Target, a DUF465 domain-containing protein from Deferribacterales (possibly one domain of it): MLKVENELVEKMVQTDQDFRKLFEAHISFEQDLEALYSLKYFPPEVEAKIKEIKISKLRGKDKMEMLLAQKKSENNK
Starting binder, a nanobody (VHH) of 123 residues: QVQLVESGGGLAKPGGSLRLSCVATGTSVSLGIVGWYRQAPGKDRELVAEIYSSGGTKYADSVKGRFTISRDDAKNAVYLQMSDLKSEDTAVYYCNIFEVGPSLRRGDFGNYWGQGTRVTVSS

Predicted structure:
């Protein structure tokens, strides 16, 4: 991860409430996955939950990347 | 159609307790961040408490130790237990759901607010 992107992410977390919530949701989804992967058994309902969280995490990441790209474009103008 | 219905507000004495409830339809309390905000007359809306999908919580400093947020995924509901109420807690309290889930279009999120419930703390 580039130093410039780390600084922009930190700034966006502090200044954009939607970005902050996306970022915190992303961390929370990673914690959810860690807890589910630590189980001894993966019955179908657990596997379905893992898939649901992975999709949600990806969509949040996609939105954060879009917002970061938009902010970089605004800064270069 | 998303609906958030808050209840449990009202009048309380200093040192008293109230329990706020928010029941959601059309969205999920478990995929994202769910929280309570409040707005006193003439002030900006401020965060009171949030609960994350993992069960982690965040509280405003002014309510730590007095308020507890919780979530009931089966009822699709979020709660705020308020104890040791102070006059400074007088406000309209709003339920907020920030949804990041598979039912949304790629690159979208939901950000939903209730109508608010009034809490008045006075002697």
């Amino acid at each position: 991860m580039l130093k410039v992107e780390n600084e922009l992410v930190e700034k966006m977390v502090q200044t954009d409430q939607d970005f902050r919530k996306l970022f915190e949701a992303h961390i929370s989804f990673e914690q959810d996955l860690e807890a589910l992967y630590s189980l001894k058994y993966f019955p179908p309902e657990v596997e379905a939950k893992i898939k649901e969280i992975k999709i949600s995490k990806l969509r949040g990441k996609d939105k954060m990347e879009m917002l970061l790209a938009q902010k970089k474009s605004e800064n270069n103008k | 159609q998303v609906q958030l219905v808050e209840s449990g507000g009202g009048l309380a004495k200093p040192g008293g307790s109230l329990r706020l409830s928010c029941v959601a339809t059309g969205t999920s309390v478990s995929l994202g961040i769910v929280g309570w905000y409040r707005q006193a007359p003439g002030k900006d809306r401020e965060l009171v408490a949030e609960i994350y999908s993992s069960g982690g919580t965040k509280y405003a400093d002014s309510v730590k130790g007095r308020f507890t947020i919780s979530r009931d995924d089966a009822k699709n509901a979020v709660y705020l237990q308020m104890s040791d109420l102070k006059s400074e807690d007088t406000a309209v309290y709003y339920c907020n759901i920030f949804e990041v889930g598979p039912s949304l279009r790629r690159g979208d999120f939901g950000n939903y607010w209730g109508q608010g419930t009034r809490v008045t703390v006075s002697s």

Residues are numbered sequentially along each chain as shown, not by an antibody scheme. The target's site is almost entirely helical, running from Q17 to D32 and from K49 to L67, with D16 in a loop beside it. It mixes charged residues (D18, R20, K21, E24, E52, R59, D62, K63) with greasy ones (L22, A25, I27, F29, I53, M66, L67).

In the starting model, the binder's CDR1 places L31 against target E52 and I33 against target K21. In CDR2, E50 forms a salt bridge with target R20, Y52 lies on target E24, and S53 and S54 hydrogen-bond around target S28, Q31 and D32, while K58 sits near the like charge of target R20. In CDR3, F98 and F109 cover target D18 and L22, V100 meets target F29, P102 and L104 lie near target R59, and R106 pairs with target D62. Framework Y37 and CDR3 N96 both hydrogen-bond to target K21.

Everything below, structures and rankings alike, is computed: the verdicts come from scoring predicted interfaces, and no binding has been measured.

### Trial 1: F98W + G107A

Both replacements are in CDR3. F98 lies against target D18, K21 and L22; G107 only grazes target R59, K63 and M66. The pair ranks far lower than the best design so far, which stays unchanged. W98 keeps all three of F98's contacts, and A107 still brushes R59. Elsewhere, L31 loses target E52 and F109 loses target D18. The larger indole may fit less easily than the phenyl ring, but the pair does not show which replacement is responsible.

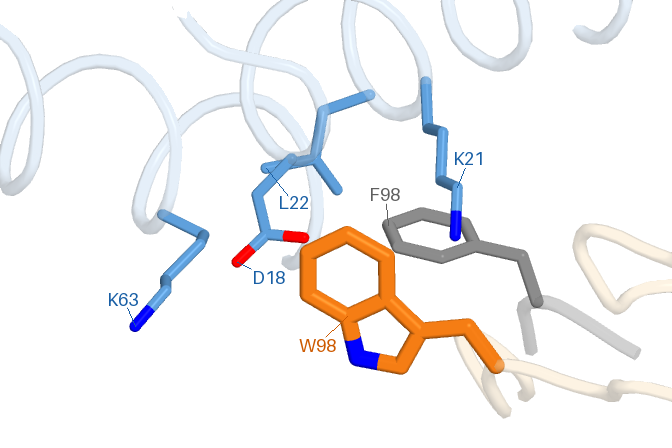
Close-up of F98W, with the old side chain gray, the new one orange, and target residues D18, K21, L22 and K63 blue. Throughout, dashed lines are the polar contacts of just the one model drawn; the text follows the consensus of the predictions, so the two can differ.

### Trial 2: F98H + V100L

F98 again covers target D18, K21 and L22. Its CDR3 neighbor V100 rests on target F29, and its backbone hydrogen-bonds to target S56. The calculation strongly disfavors the pair, and the best design so far is kept. The model finds no reliable placement for this variant, so new contacts cannot be read. Histidine is more polar than phenylalanine, which may suit the greasy surface of L22 poorly, though V100L could equally be at fault.

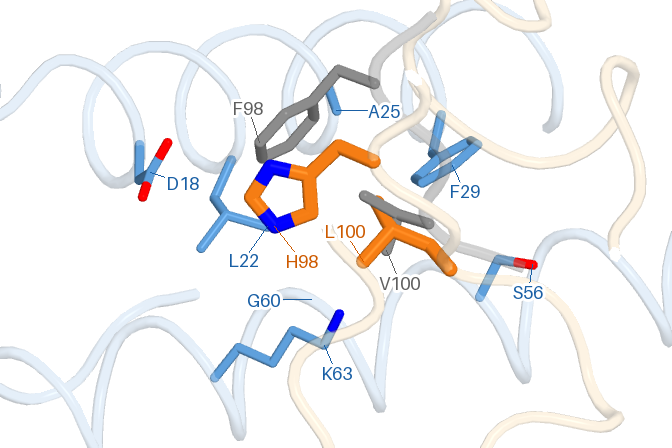
Close-up of F98H and V100L, old side chains gray and new ones orange, with target residues D18, L22, A25, F29, S56, G60 and K63 in blue.

### Trial 3: L31Q + G107A

L31, in CDR1, leans on target E52, and G107 lightly touches target R59, K63 and M66. Together the replacements score far below the best design so far, which carries on unaltered. No dependable pose emerges. Glutamine gives up leucine's greasy surface for a polar amide, a plausible cost, but the blame cannot be divided between the two positions.

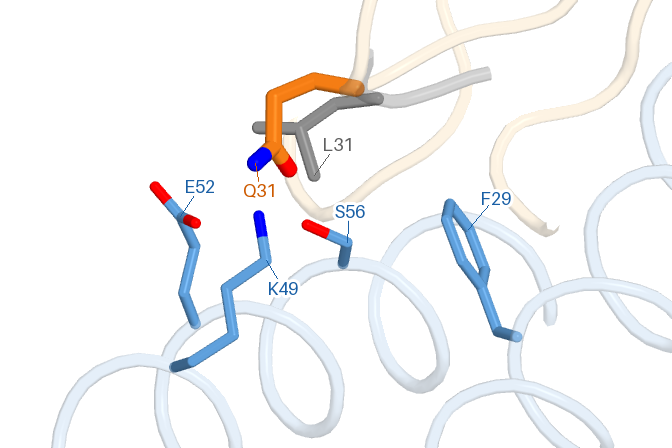
Close-up of L31Q, the variant laid onto the earlier design's pose, with the old side chain gray, the new one orange, and target residues F29, K49, E52 and S56 blue.

### Trial 4: E50K

E50, in CDR2, holds a salt bridge with target R20. Reversing its charge drops the design far down the ranking, and E50 is retained. K50 pairs instead with target E34, while Y37 and N96 both lose their hydrogen bonds to target K21, so the binder appears to have shifted. The likely reason is simple: a lysine would repel R20 where the glutamate attracts it.

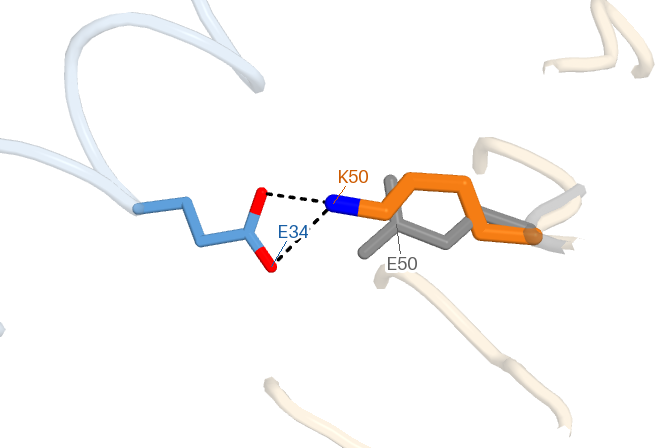
Close-up of E50K, the old binder laid onto the new pose, with the old side chain gray, the new one orange, and target residue E34 blue.

### Trial 5: I33V

I33, in CDR1, packs against target K21. Shortening it by one carbon is favored by the calculation, and V33 is carried forward in the new best design so far. V33 keeps the contact with K21. The slightly smaller side chain may simply fit better here, although the contacts themselves hardly change.

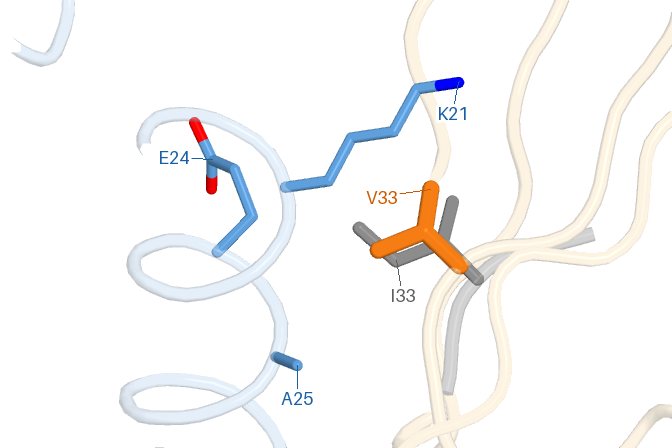
Close-up of I33V, the old side chain gray and the new one orange, beside target residues K21, E24 and A25 in blue.

### Trial 6: R106P

R106, in CDR3, lies along target D62 and forms a salt bridge with it. Its replacement by proline ranks about level with the best design so far and is not adopted. P106 loses the charge pairing and rests on target R59 instead. In this pose, the salt bridge to D62 seems to count for little in the calculation.

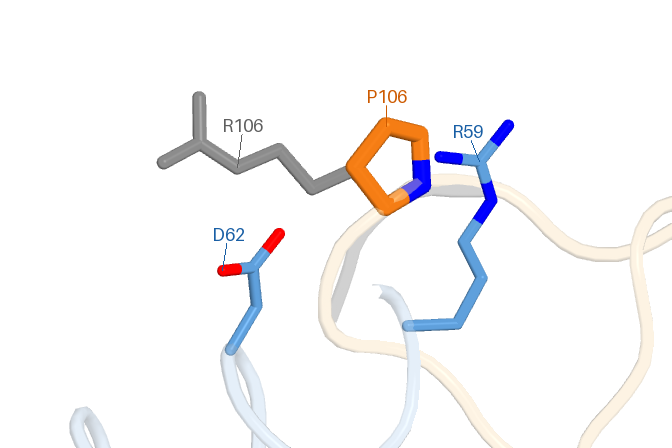
Close-up of R106P, showing the old side chain in gray, the new one in orange, and target residues R59 and D62 in blue.

### Trial 7: G107E

G107, in CDR3, only skims target R59, K63 and M66. Placing a glutamate there ranks higher, and E107 joins V33 in the new best design so far. E107 itself makes no lasting contact with the target. The rest of the loop changes partners: V100 and P102 now lie on target R59, and the backbone of G101 hydrogen-bonds to target K63, while V100's backbone bond to S56 and P102's contacts with E52 and I55 disappear. These contacts do not show directly why glutamate helps.

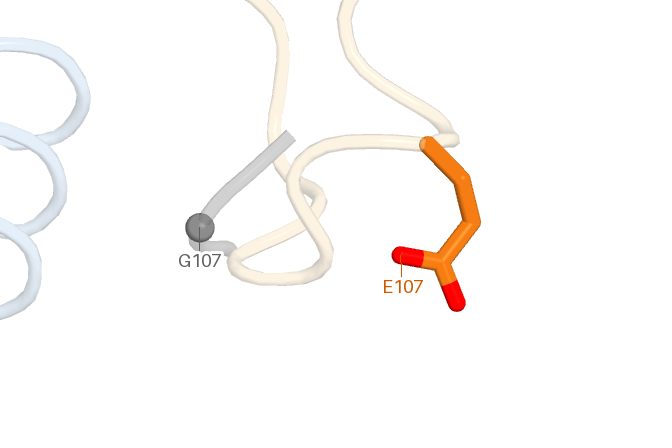
Close-up of G107E, the old binder laid onto the new pose, with the old side chain gray and the new one orange; no target residue is close enough to be drawn.

### Trial 8: Y52K

Y52, in CDR2, lies against target E24. Lysine in its place is strongly disfavored by the calculation, so Y52 stays. K52 reaches both E24 and S28 of the target, yet binder E50 now sits near the like charge of target E24, and V33 loses its contact with target A25. Lysine's opposite charge to E24 evidently does not make up for the change; the loss of the broad aromatic ring is one possible reason.

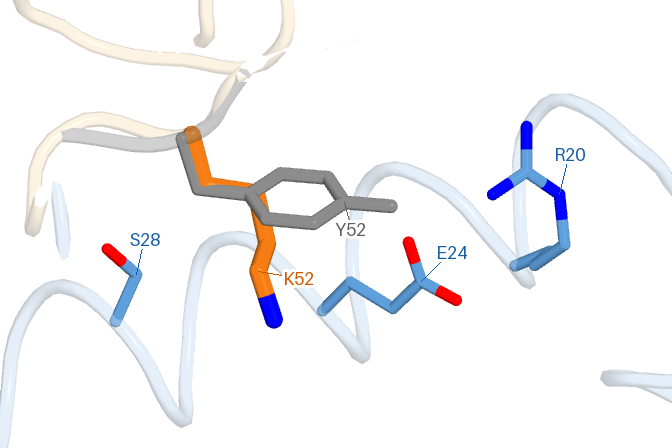
Close-up of Y52K, with the old side chain gray, the new one orange, and target residues R20, E24 and S28 blue.

### Trial 9: L104G

L104, in CDR3, covers parts of target D62 and K63. Cutting it back to glycine scores below the best design so far, and L104 is kept. G104 has no lasting contact with the target. V100 and P102 also come away from target R59, and G101 loses its backbone bond to target K63, though F109 gains contact with target L22. Glycine has no side chain to fill the space leucine occupied, which probably explains the drop.

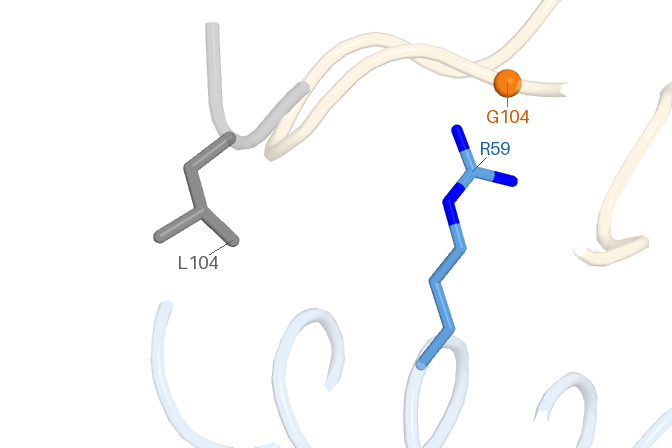
Close-up of L104G, the old binder laid onto the new pose, with the old side chain gray, the new one orange, and target residue R59 blue.

### Trial 10: E50I

E50 still forms its salt bridge with target R20. The greasy isoleucine sends the design far down the ranking, and the glutamate remains. No trustworthy pose is found. Isoleucine has no charge to offer R20, so losing that attraction is the likely reason, in keeping with the result for E50K.

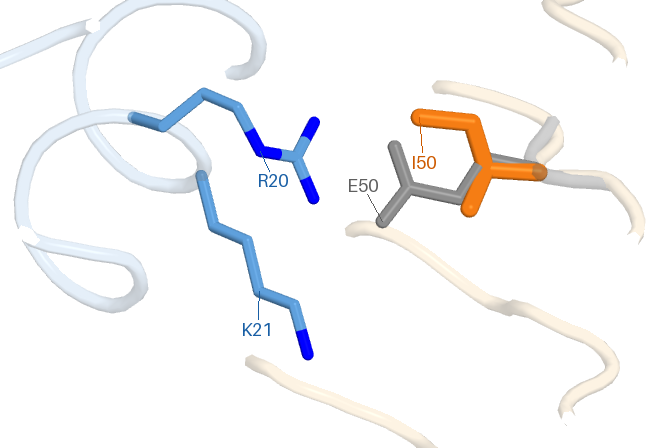
Close-up of E50I, the variant laid onto the earlier design's pose, with the old side chain gray, the new one orange, and target residues R20 and K21 blue.

### Trial 11: S54N + R106W

S54, in CDR2, hydrogen-bonds to target S28 and Q31 and packs against both. R106 now forms salt bridges with target D16 and D18. The pair ranks lower than the best design so far and is set aside. N54 keeps its contact with S28 and its hydrogen bond to Q31, but loses the bonds to S28. W106 leaves the two aspartates for target M66. Either loss might matter, and this trial cannot separate them.

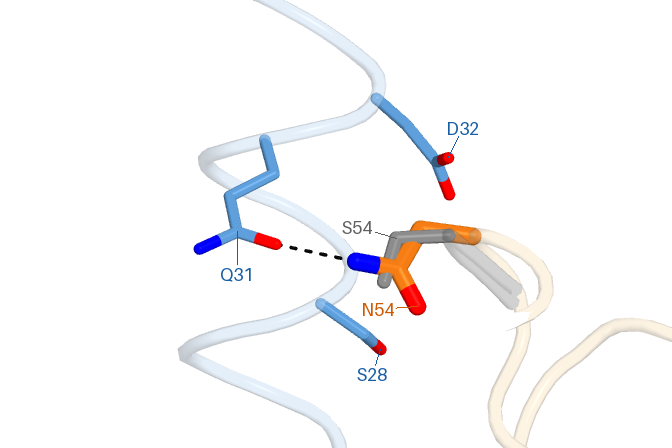
Close-up of S54N, showing the old side chain in gray, the new one in orange, and target residues S28, Q31 and D32 in blue.

### Trial 12: P102Q + F109L

P102 rests on target R59, while F109 covers target D18, K63 and M66. Both are in CDR3. Their joint replacement scores far below the best design so far, which is unchanged. Q102 makes no stable contact, and L109 keeps D18 and K63 but loses M66. The leucine offers less surface than the aromatic ring, a possible cause, but the pair leaves the matter open.

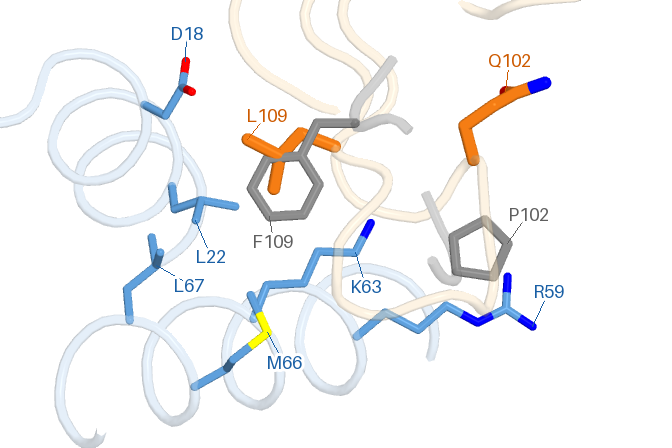
Close-up of P102Q and F109L, old side chains gray and new ones orange, with target residues D18, L22, R59, K63, M66 and L67 in blue.

### Trial 13: K58G

K58, in CDR2, sits close to target R20, a like charge. Removing its side chain might seem to relieve repulsion, yet the design ranks lower and K58 is retained. G58 makes no lasting contact with the target. The listed contacts do not explain the result.

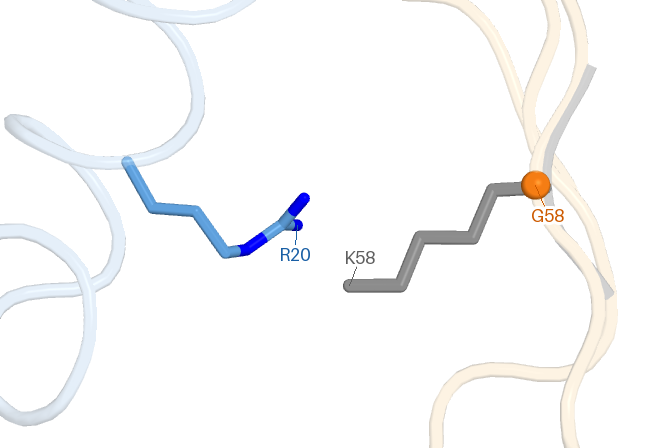
Close-up of K58G, with the old side chain gray, the new one orange, and target residue R20 blue.

### Trial 14: G56R + V100I

G56, in CDR2, has no steady contact with the target, while V100 packs against target L22, F29 and R59. The calculation favors the pair, and both replacements enter the new best design so far. The side chain of R56 forms a salt bridge with target E24, hydrogen-bonds to that residue's backbone and to S28, and lies along I27. I100 keeps all of V100's contacts. S53 and S54 give up some bonds to target S28. Arginine's charge suits E24, a likely benefit, though the share owed to V100I is unknown.

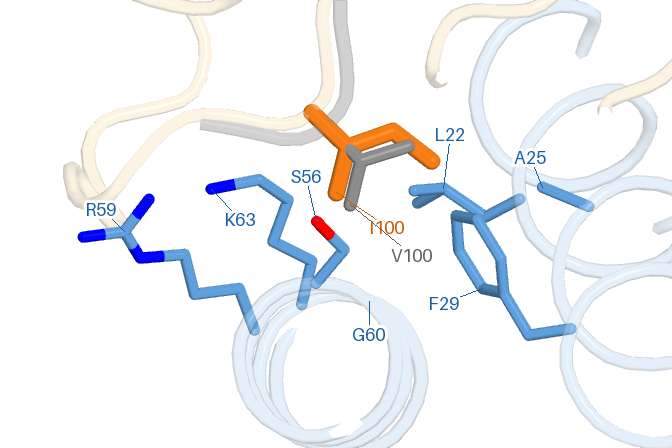
Close-up of V100I, the old side chain gray and the new one orange, among target residues L22, A25, F29, S56, R59, G60 and K63 in blue.

### Trial 15: Y52R + G101Y

Y52 lies on target E24, and the backbone of G101 hydrogen-bonds to target K63. The two replacements together are strongly disfavored by the calculation, so neither is kept. The model gives no reliable pose. Arginine, like lysine before it, lacks tyrosine's aromatic ring, while a bulky tyrosine may crowd the spot held by glycine; the trial cannot say which matters more.

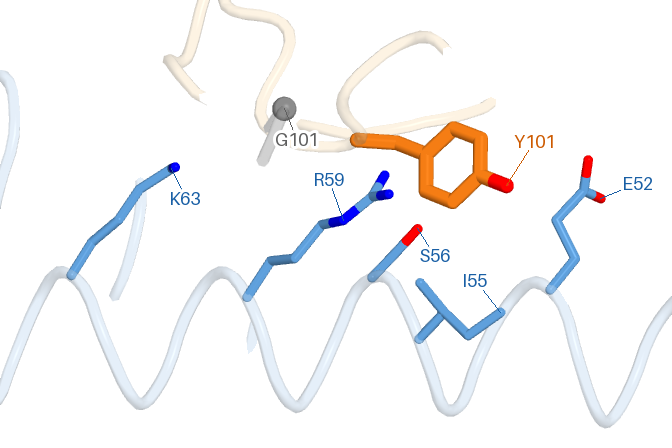
Close-up of G101Y, the variant laid onto the earlier design's pose, with the old side chain gray, the new one orange, and target residues E52, I55, S56, R59 and K63 blue.

### Trial 16: G101S

Here G101, with its backbone bond to target K63, is replaced alone. Serine ranks lower, and the glycine stays. S101 only grazes target S56 and R59. The backbone bonds from positions 101 and 103 to K63 are lost, and I100 and P102 move off R59 toward S56 and E52 respectively. Even a small added side chain may disturb this tight stretch of loop.

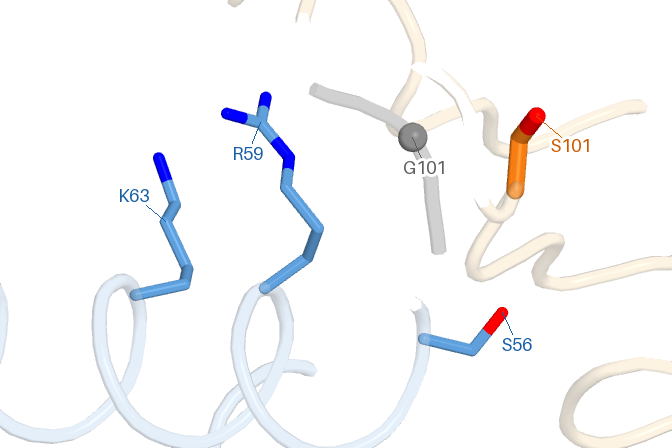
Close-up of G101S, with the old side chain gray, the new one orange, and target residues S56, R59 and K63 blue.

### Trial 17: P102Q

P102, resting on target R59, is now replaced without any partner. The result is level with the best design so far, and proline is kept. Q102 touches R59 and K63 only lightly, so the proline's contact seems to matter little. This makes F109L, or its combination with P102Q, the likelier source of the earlier large drop.

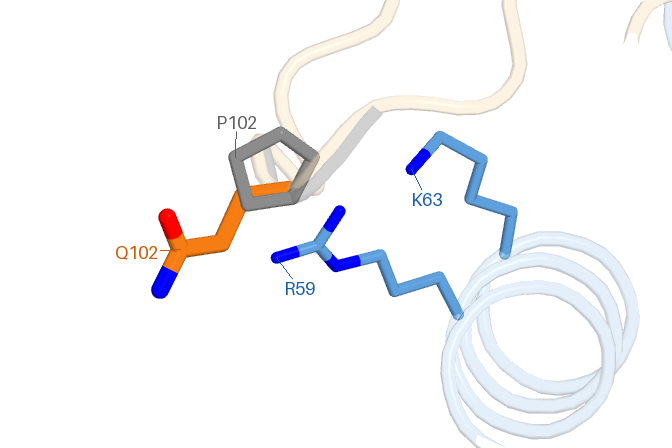
Close-up of P102Q, showing the old side chain in gray, the new one in orange, and target residues R59 and K63 in blue.

### Trial 18: F98K

F98 still covers target D18, K21 and L22. A lysine there scores far below the best design so far, and F98 remains. No dependable pose is found. Lysine loses the greasy ring that suits L22 and brings a positive charge toward K21, either of which could explain the result.

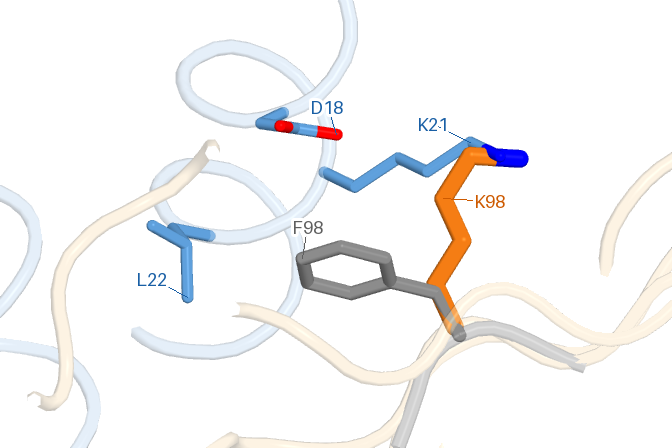
Close-up of F98K, the variant laid onto the earlier design's pose, with the old side chain gray, the new one orange, and target residues D18, K21 and L22 blue.

### Trial 19: L104W

L104 packs against target D62 and K63. Tryptophan in its place is disfavored by the calculation, and leucine is retained. W104 keeps D62 but loses K63. With glycine also ranking lower, a medium-sized side chain appears to suit this position best.

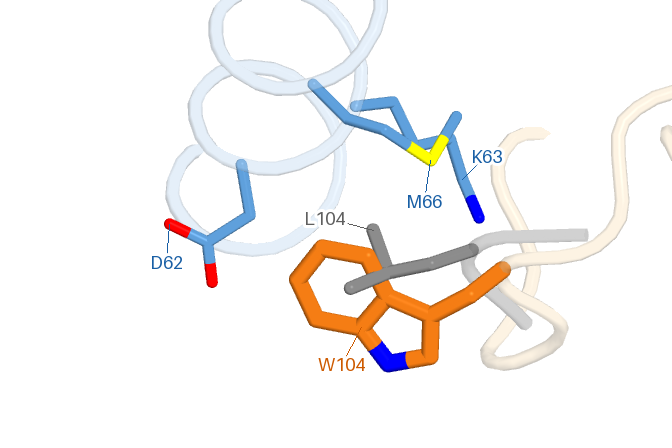
Close-up of L104W, with the old side chain gray, the new one orange, and target residues D62, K63 and M66 blue.

### The final design

The best design overall is the one reached in trial 14. It differs from the start by I33V, G56R, V100I and G107E, and it ranks far higher, with a confidently predicted interface.

Final binder: QVQLVESGGGLAKPGGSLRLSCVATGTSVSLGVVGWYRQAPGKDRELVAEIYSSGRTKYADSVKGRFTISRDDAKNAVYLQMSDLKSEDTAVYYCNIFEIGPSLRREDFGNYWGQGTRVTVSS

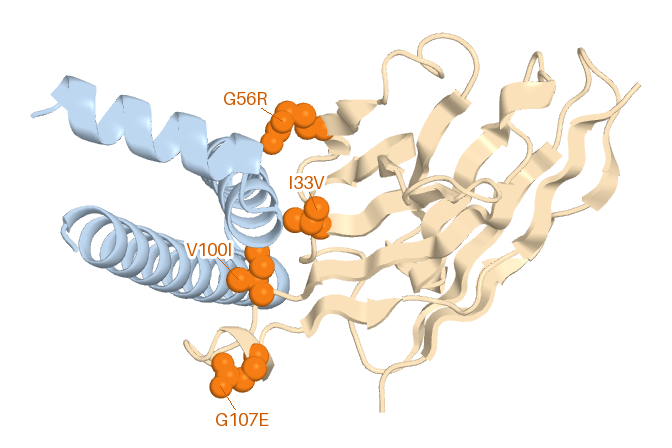
The whole final complex, target pale blue and binder pale orange, with the side chains that differ from the start shown as orange spheres.

### What this target wants from a binder

The predictions favor a binder that matches the target's charges around a few greasy anchors. Position 50 needs an acid to pair with target R20: both a base and a greasy residue there rank far lower. Position 52 favors tyrosine against target E24. Lysine fails clearly on its own, and arginine fails in company. An arginine at position 56 can reach E24 instead, though its gain came together with V100I. K58 is also worth keeping; in the final model it pairs with E24 as well as sitting near R20.

Position 98 favors phenylalanine over target D18, K21 and L22. Lysine is clearly disfavored, while tryptophan and histidine were tried only alongside other replacements. Position 104 wants leucine, neither trimmed to glycine nor enlarged to tryptophan. Valine is preferred to isoleucine at position 33. At position 100, isoleucine appears in the favored pair and leucine in a disfavored one, so the preference there is tentative. F109 and L31 are best left alone, though neither was tested singly.

Position 101 favors glycine, since even serine ranks lower. Glutamate at position 107 is favored for reasons the contacts do not reveal. Position 102 tolerates glutamine. Position 106 accepted proline in an early pose, before R106 paired with target D16 and D18, so its present freedom is uncertain. Above all, the predictions advise against putting a positive charge at positions 50, 52 or 98.